Nanobody edits against a Morganellaceae glycosyltransferase

A phenylalanine on a helix offers its ring to binders at this site on a glycosyltransferase family 32 protein from Morganellaceae. The sequence shown may be a single domain of that protein. All structures and binding effects here are model predictions, with no experiment behind them.

Target: MLQMNCFRDYLMHVIPKKIHYVWVGNKPKPQFVMDYIATWKKHLPDYEIIEWDNKKFEIINNKYAKEAFDNEQWAFVSDYIRLYALYHEGGIYLDTDVEITNSFDRFLNLEFF

Starting nanobody: QVQLQESGGGSVQAGGSLRLSCVASGSISNIWLLDWYRQAPGKQRELVAGITSNGRTYYGDFVKGRFTISRDNAKNTVYLQMDSLKPEDTAVYYCAAVSRGSAGGFPDYWGHGTQVTVSS

Computed backbone of the complex, before any changes:
């Protein structure tokens, strides 16, 4: 119990306060996706929220990721962007189907790196 | 793999109604969204409606309350109720499935399509 709180405090101070997510292509965000992102802002107000859109993806300039994009292999595209963002910038990555309800949930239900 | 089978298309007079169905099968546990798209001849495919695994819905702007999407989780089926149909709704309607984690919410799987024809 006490060690879990210390571990959570350590992660909060070591990991950069950035939340990365992917939204590439031309599909407009449904309102419920925007509502989920709003929960991130509400419960993690000191985090920078970074959208990886088509322009950011083009900057990556990776042959295999671009081939996946061109072949509409969208799960691979998001996996590649996730690894790239975490490697180069650190922070956490959230899929757009994640709703944050309080600060503790981000450690129990989130993907780190 | 995920298989999607549409049904319920056909011909109807303007002002009429149709109900489309899409049955999802295969490896469906990782499906986040079930969408309906449509494509008229010479037009780009456009989003009509979609529904999440937990029942949240969204619609394309042209729908303007005329269509309703719903799902029956027990049957792995999604429905599109189309009311007040207009000739401009004539198109092939496609069921599409979006995997969790898919970039930009794009579908990974597509059905074969069902024709809807609305005559004046």
């Amino acid at each position: 119990m006490l060690q879990m709180n210390c571990f959570r405090d350590y992660l909060m101070h070591v990991i950069p306060k950035k939340i990365h997510y992917v939204w590439v292509g031309n599909k407009p965000k449904p309102q419920f996706v925007m509502d989920y992102i709003a929960t991130w802002k509400k419960h993690l107000p000191d985090y920078e929220i970074i959208e990886w859109d088509n322009k950011k993806f083009e900057i990556i300039n990776n042959k295999y990721a671009k081939e996946a994009f061109d072949n509409e292999q969208w799960a691979f595209v998001s996996d590649y962007i996730r690894l790239y963002a975490l490697y180069h910038e650190g922070g956490i990555y959230l899929d757009t189907d994640v709703e944050i309800t309080n600060s503790f949930d981000r450690f129990l239900n989130l993907e780190f790196f | 793999q995920v298989q999607l089978q549409e049904s319920g298309g056909g011909s109807v007079q303007a002002g009429g109604s149709l109900r489309l169905s899409c049955v999802a099968s295969g490896s469906i546990s990782n499906i986040w969204l079930l969408d309906w798209y449509r494509q008229a001849p010479g037009k780009q495919r456009e989003l009509v409606a979609g529904i999440t695994s937990n029942g949240r819905t969204y619609y394309g702007d042209f729908v303007k309350g005329r269509f309703t999407i719903s799902r029956d989780n027990a049957k792995n089926t999604v429905y599109l109720q189309m009311d007040s149909l207009k000739p401009e709704d004539t198109a092939v309607y496609y069921c599409a499935a979006v995997s969790r984690g898919s970039a930009g919410g794009f579908p990974d799987y597509w059905g074969h399509g069902t024709q809807v024809t609305v005559s004046s």

Numbering runs sequentially along each chain, not by an antibody scheme. Edits are always in the binder, and each mutant is made from and compared with the baseline, the best design so far.

The first mutant changes R to G at position 56, G to A at position 105 and F to Y at position 106. Binder R56 lies on target F32 and pairs with target D35, the G105 backbone hydrogen-bonds to target K27, and F106 rests on target V24, G25 and W74. It ranks worse, with no reliable placement on the target. The lost salt bridge or crowding near target K27 could be responsible.

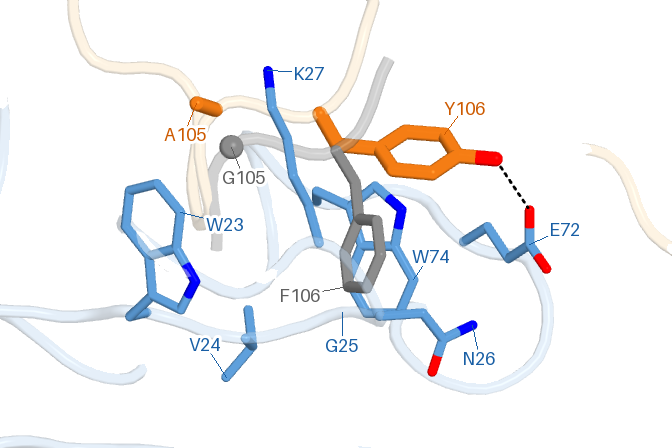
F to Y at position 106 and G to A at position 105 near target V24, K27 and W74, with old side chains gray, new ones orange and target residues blue. Throughout, dashed lines are the polar contacts of just the one model drawn; the description keeps to bonds found in a majority of the models.

The next edits are V to A at position 98, S to L at position 102 and G to P at position 105. Binder V98 grazes target K27, S102 grazes target W74, A75 and S78, and G105 bonds to target K27. Computed binding goes down sharply, and the pose is uncertain. Proline restricts the backbone and may prevent a turn that glycine allows.

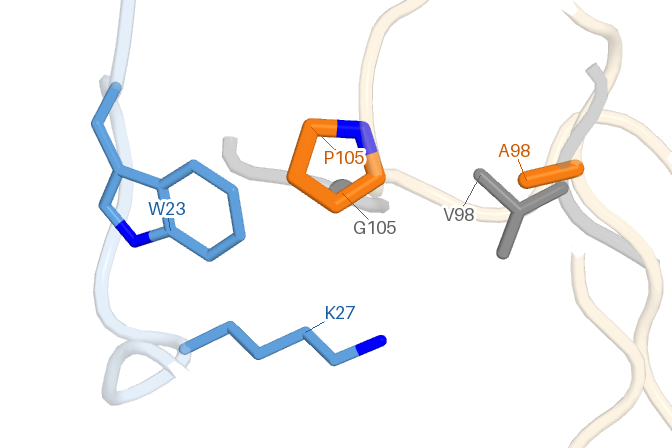
G to P at position 105 and V to A at position 98, overlaid on the earlier pose near target W23 and K27.

Another mutant combines L to M at position 34, G to S at position 104 and F to Q at position 106. Binder L34 has no stable contact, G104 brushes target V22 through V24 and K27, and F106 lies on target V24, G25 and W74. This one ranks better and becomes the baseline. Binder S104 packs against target W23 and V24, and both S104 and Q106 hydrogen-bond to the target V24 backbone. Q106 keeps target W74, while M34 makes no lasting contact. The polar side chains plausibly satisfy exposed backbone groups, though no edit is isolated.

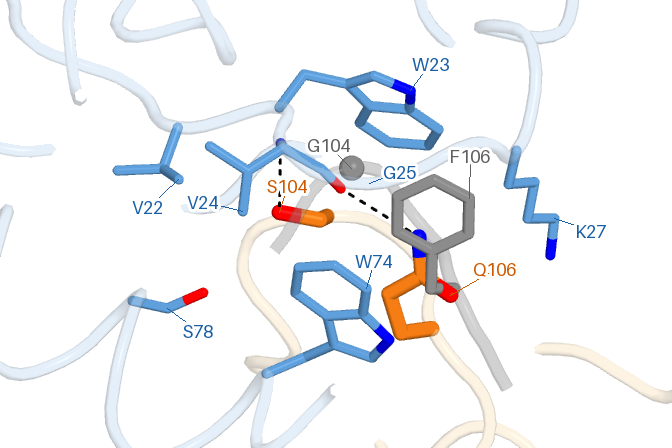
F to Q at position 106 and G to S at position 104 beside target W23, V24 and W74.

D to Y at position 35 comes with Y to I at position 58 and S to G at position 102. Binder D35 forms a salt bridge with target K27, Y58 bonds to that lysine and covers target P30 and F32, and S102 has no settled partner. The set is predicted to destabilize the complex severely. No clear pose emerges, perhaps because the lysine loses both polar partners.

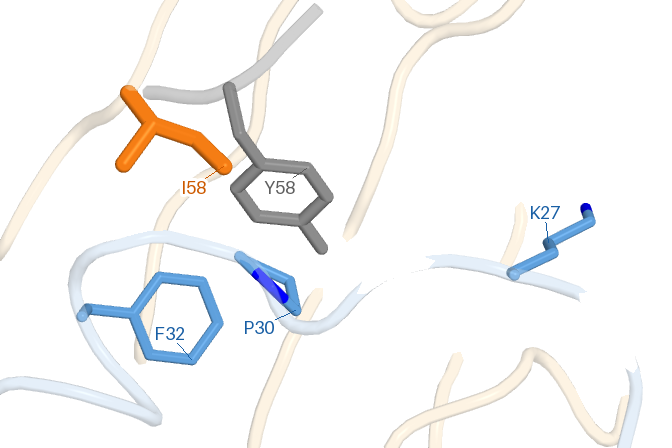
Y to I at position 58 near target K27, P30 and F32.

W to Y at position 32 is paired with N to D at position 54. Binder W32 touches target F32, V33, T96 and D97, whereas N54 has no regular contact. Computed binding goes up, and both edits are carried forward. Binder Y32 keeps only target F32 and D97, and D54 remains free. Binder L47 gains target P28, but Q106 loses its hydrogen bond. These contacts do not explain the gain.

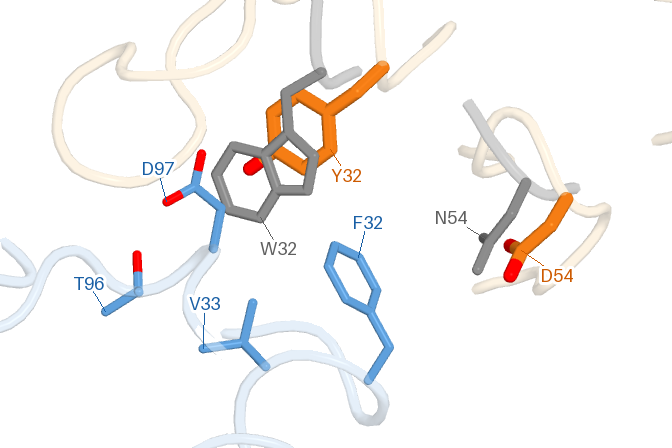
W to Y at position 32 and N to D at position 54, with target F32, V33, T96 and D97.

A further mutant carries Y to K at position 58, R to S at position 100 and S to G at position 104. Binder Y58 packs against target K27, P30 and F32, R100 now only grazes target D97, and S104 bonds to the backbone of target V22 and V24. It is expected to be a much weaker binder and has no dependable pose. The new lysine may repel target K27, and glycine lacks serine's hydroxyl.

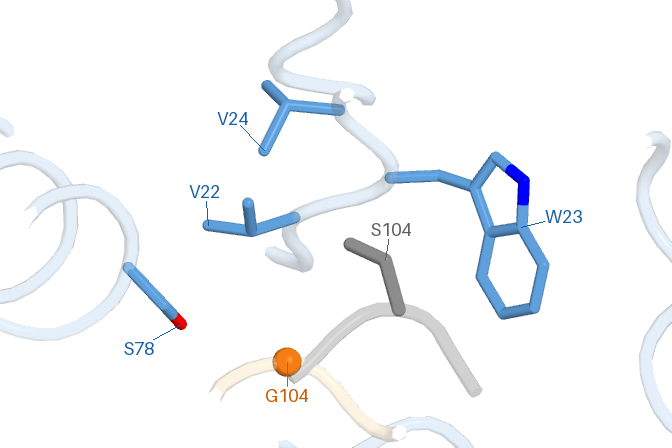
S to G at position 104, overlaid on the earlier pose beside target V22, W23 and V24.

The following mutant changes D to N at position 54, S to G at position 104 and Q to E at position 106. Binder D54 is free, S104 bonds to target V22 and V24, and Q106 leans on target W74. It ranks worse. The pose shifts, with binder E106 bonding to the backbone of target N26 and K27 and N54 brushing target Y36. These gains apparently do not offset losses that include the serine's bonds.

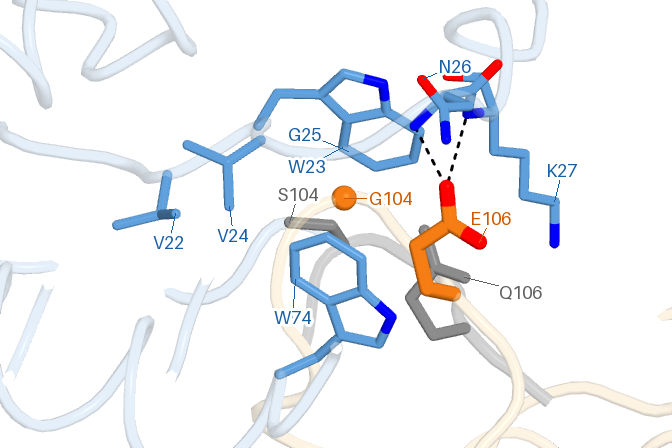
Q to E at position 106 and S to G at position 104 near target V24, N26, K27 and W74.

Next come L to R at position 33, G to A at position 101 and S to A at position 104. Binder L33 contacts target F32, the G101 backbone bonds to target D97, and S104 bonds to target V22 and V24. Together they are predicted to be very harmful. The model cannot place the binder with confidence, possibly because a charge replaces a hydrophobic contact while the hydroxyl is also removed.

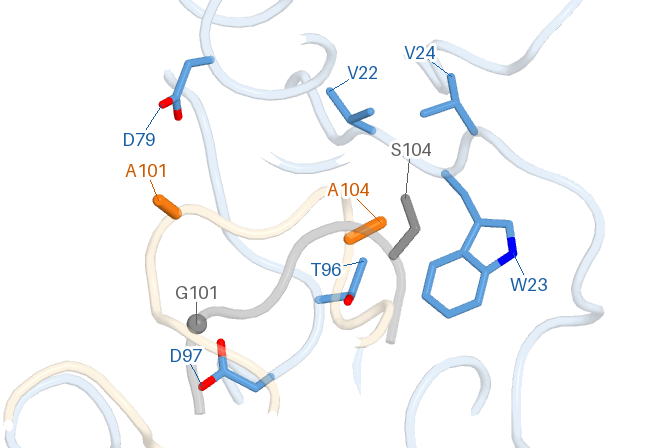
S to A at position 104 and G to A at position 101 near target V22, W23, V24 and D97.

D to N at position 35 joins Y to N at position 58 and G to I at position 105. All three old residues touch target K27, and binder Y58 also covers target P30 and F32. Computed binding goes down steeply, leaving no firm pose. Asparagine cannot form the salt bridge, and isoleucine may crowd the loop.

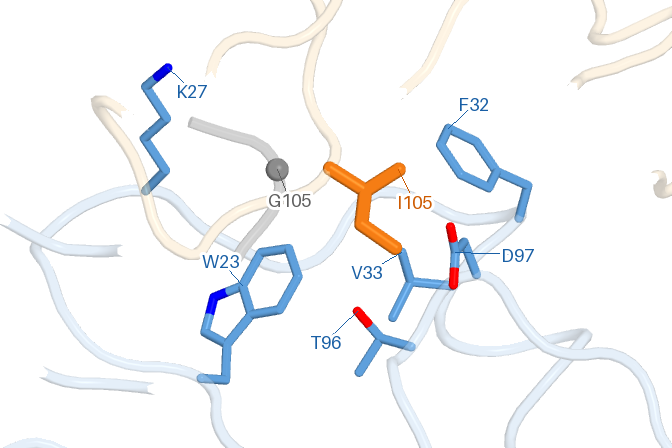
G to I at position 105, with target W23, K27 and F32.

Another set is R to N at position 56, R to H at position 100 and S to D at position 104. In this baseline binder R56 hydrogen-bonds to target Y36, R100 skims target D97, and S104 bonds to target V22 and V24. The mutant ranks far worse. Binder H100 gains a bond to target D97, but N56 only brushes target F32, and D104 packs on target V22 and W23 without bonding. A carboxylate probably suits this backbone poorly, since it cannot donate a hydrogen bond.

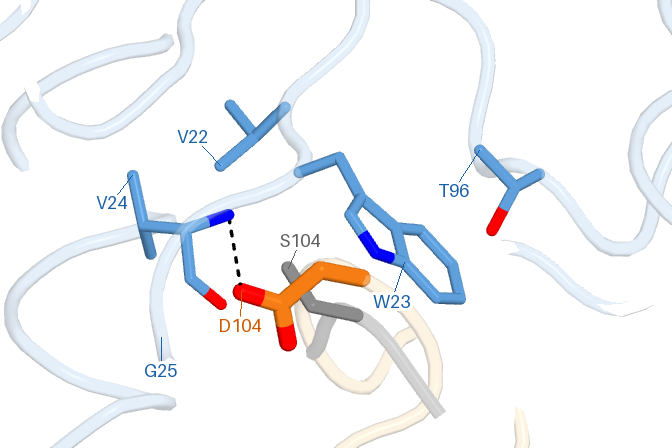
S to D at position 104 beside target V22, W23 and V24.

T to D at position 52 accompanies Y to K at position 58 and R to E at position 100. Binder T52 and Y58 both lie against target F32, and R100 is at the edge of target D97. A much weaker binder is expected, and its pose is unresolved. Each new charge may be misplaced, falling beside the target's ring, its K27 or its D97.

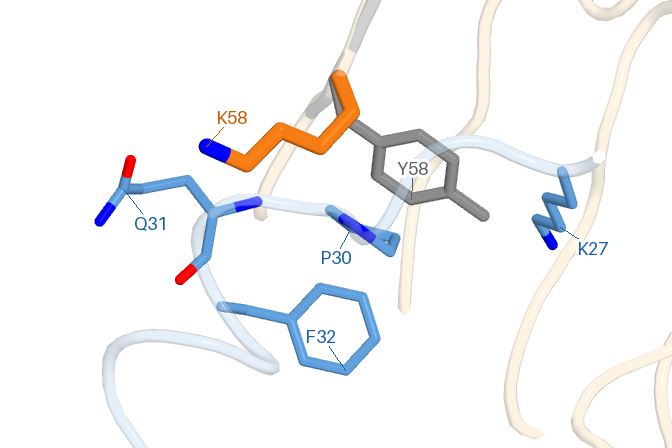
Y to K at position 58, overlaid on the earlier pose near target K27, P30 and F32.

One mutant has just Y to K at position 58 and R to H at position 100. Binder Y58 spans target K27, P30 and F32, while R100 lightly touches target D97. The pair is predicted to destabilize the complex greatly, and no trustworthy pose results. An earlier mutant with binder H100 kept a pose, so the lysine is the likelier cause of its loss.

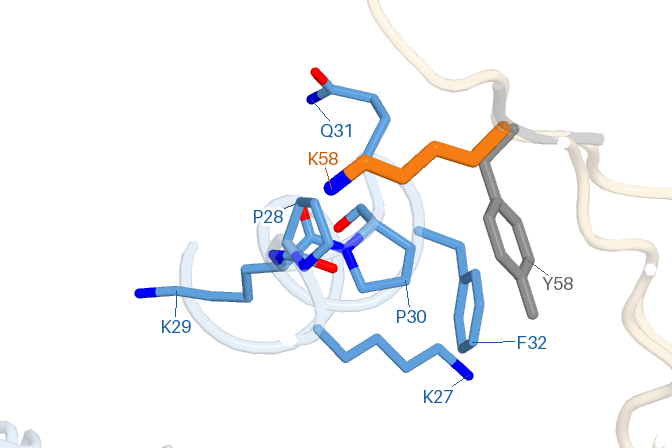
Y to K at position 58, overlaid on the earlier pose along target K27 through F32.

L to K at position 33 is tried with G to S at position 101. Binder L33 rests on target F32, and G101 bonds through its backbone to target D97. Computed binding goes down a long way, with no settled placement. These two positions have now changed together twice, so charge near the ring cannot be separated from crowding near target D97.

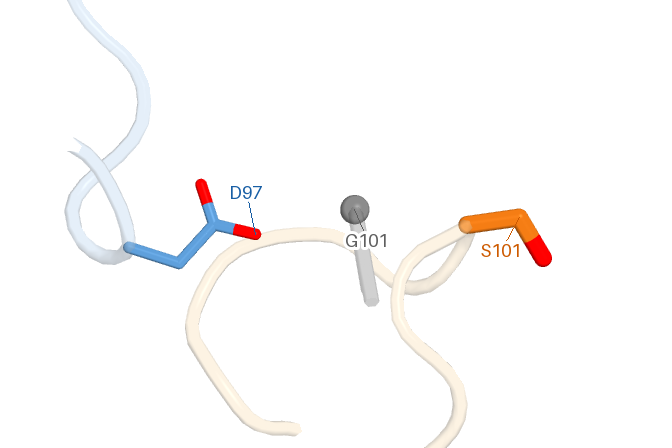
G to S at position 101, overlaid on the earlier pose beside target D97.

The next mutant takes D to N at position 35, Y to F at position 58 and V to L at position 98. Binder D35 pairs with target K27, Y58 packs along target K27, P30 and F32, and V98 brushes target K27. It ranks far worse and lacks a credible pose. Two edits are conservative, which casts suspicion on the lost charge at binder position 35.

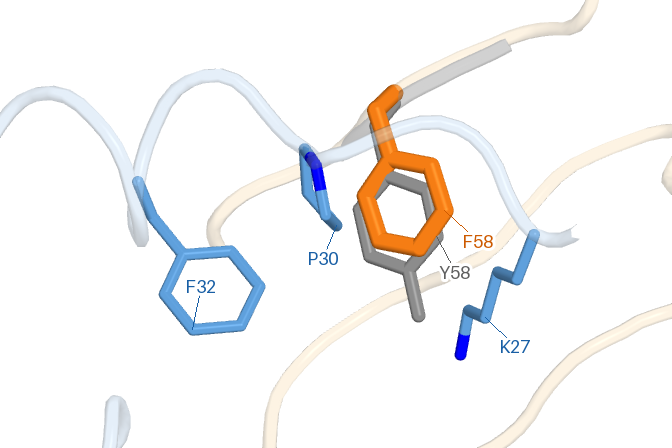
Y to F at position 58, overlaid on the earlier pose near target K27, P30 and F32.

Y to W at position 32 comes with S to N at position 53 and Y to D at position 58. Binder Y32 touches target F32 and D97, S53 has no lasting contact, and Y58 covers target K27, P30 and F32. The combination is predicted to be helpful and becomes the baseline. Binder W32 adds target Y36, D58 keeps target P30 and F32 and bonds to the target Q31 backbone, and N53 stays free. Binder R56 gains a salt bridge with target E99, while S104 loses its bond to target V22. Aspartate may suit position 58 by accepting a backbone hydrogen bond near a positive residue, though the credit is shared.

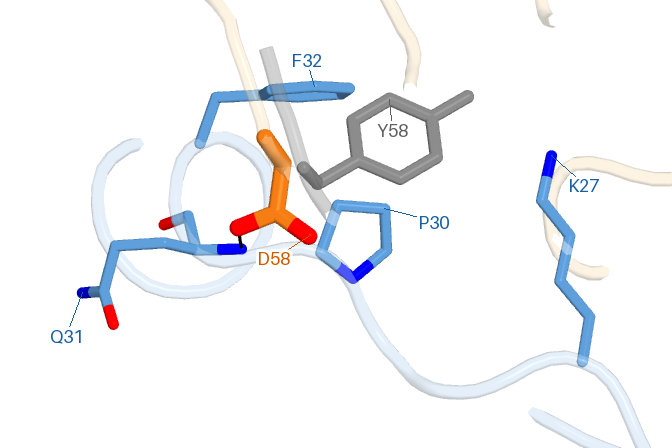
Y to D at position 58 beside target K27, P30, Q31 and F32.

W to F at position 32 is combined with S to G at position 104. Binder W32 contacts target F32, Y36 and D97, and S104 packs on target W23 and bonds to target V24. This mutant is expected to be a far weaker binder. The smaller ring loses target Y36, and glycine makes only glancing contacts. The links from binder R56, D58 and G101 to target E99, Q31 and D97 also vanish, suggesting a wider loosening.

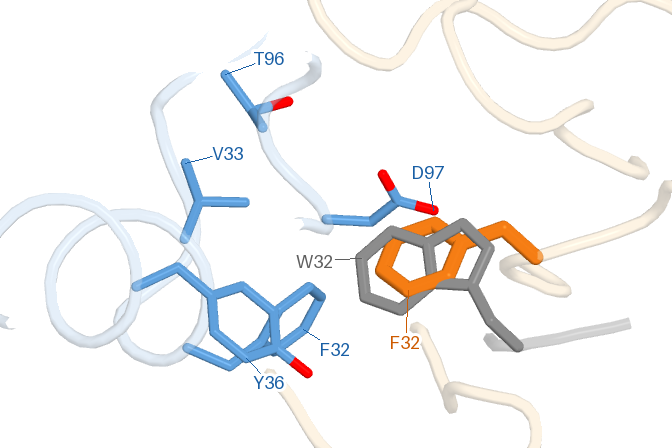
W to F at position 32, with target F32, Y36 and D97.

Another mutant has T to R at position 57, S to K at position 104 and G to P at position 105. Binder T57 grazes target F32, S104 bonds to target V24, and G105 bonds to target K27. Computed binding goes down heavily, and no convincing pose is found. A long side chain followed by proline probably disrupts this closely fitted stretch of CDR3.

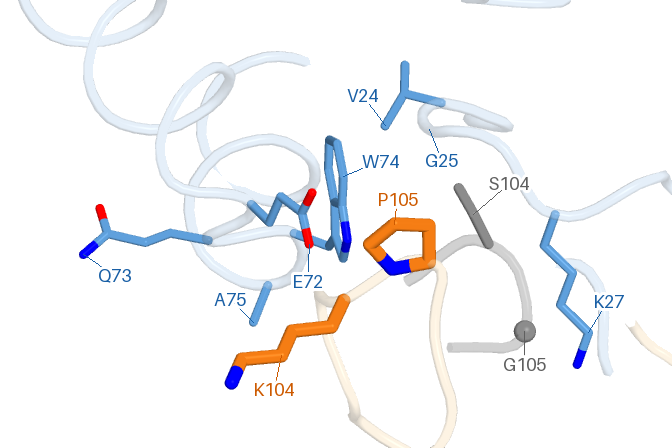
G to P at position 105 and S to K at position 104, overlaid on the earlier pose near target V24, K27 and W74.

L to I at position 33 joins R to L at position 56 and S to T at position 104. Binder L33 touches target F32, R56 lies on target F32 and Y36 and pairs with target E99, and S104 bonds to target V24. The mutant ranks far worse. Binder I33 and L56 keep their aromatic partners, but the salt bridge is gone, and T104 packs on target V24 and W74 without a hydrogen bond. Packing alone seems a poor substitute for these polar contacts.

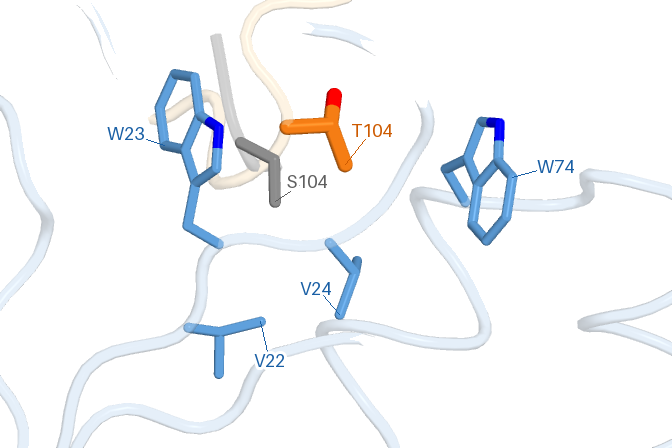
S to T at position 104 beside target W23, V24 and W74.

The best design is the baseline that gained D58. It ranks far better than the start, with moderate confidence in its predicted interface. It carries M34, N53, D54, D58, S104 and Q106, and has returned to the original W32.

Final nanobody: QVQLQESGGGSVQAGGSLRLSCVASGSISNIWLMDWYRQAPGKQRELVAGITNDGRTDYGDFVKGRFTISRDNAKNTVYLQMDSLKPEDTAVYYCAAVSRGSASGQPDYWGHGTQVTVSS

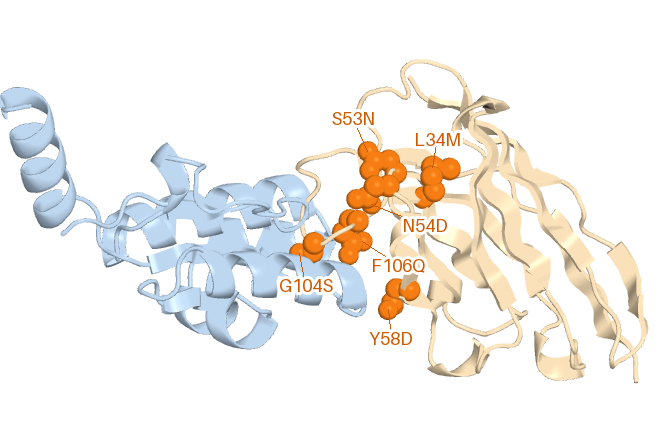
The final complex, with the target pale blue, the binder pale orange and side chains that differ from the start as orange spheres.

The predictions favor surrounding target F32 with binder W32, L33, T52, R56 and D58. Position 32 suits a large aromatic, tryptophan or tyrosine, and position 33 suits leucine. Charged partners flank this patch: binder D35 pairs with target K27, R56 pairs with target E99, and D58 bonds to the target Q31 backbone. In CDR3, the model prefers serine at 104 for the target V24 backbone, glycines at 101 and 105 for target D97 and K27, and A103 and Q106 against target W74.

The predictions disfavor removing the charge at binder position 35 or 56, placing a positive charge at 33 or 58, enlarging either glycine, or replacing S104. Mutants that replace binder R100 also rank far worse, despite its slight contact. Binder D54 ends up near the like charge of target E99, so its value is uncertain. Because every mutant combines edits, these preferences are inferred from patterns across the designs.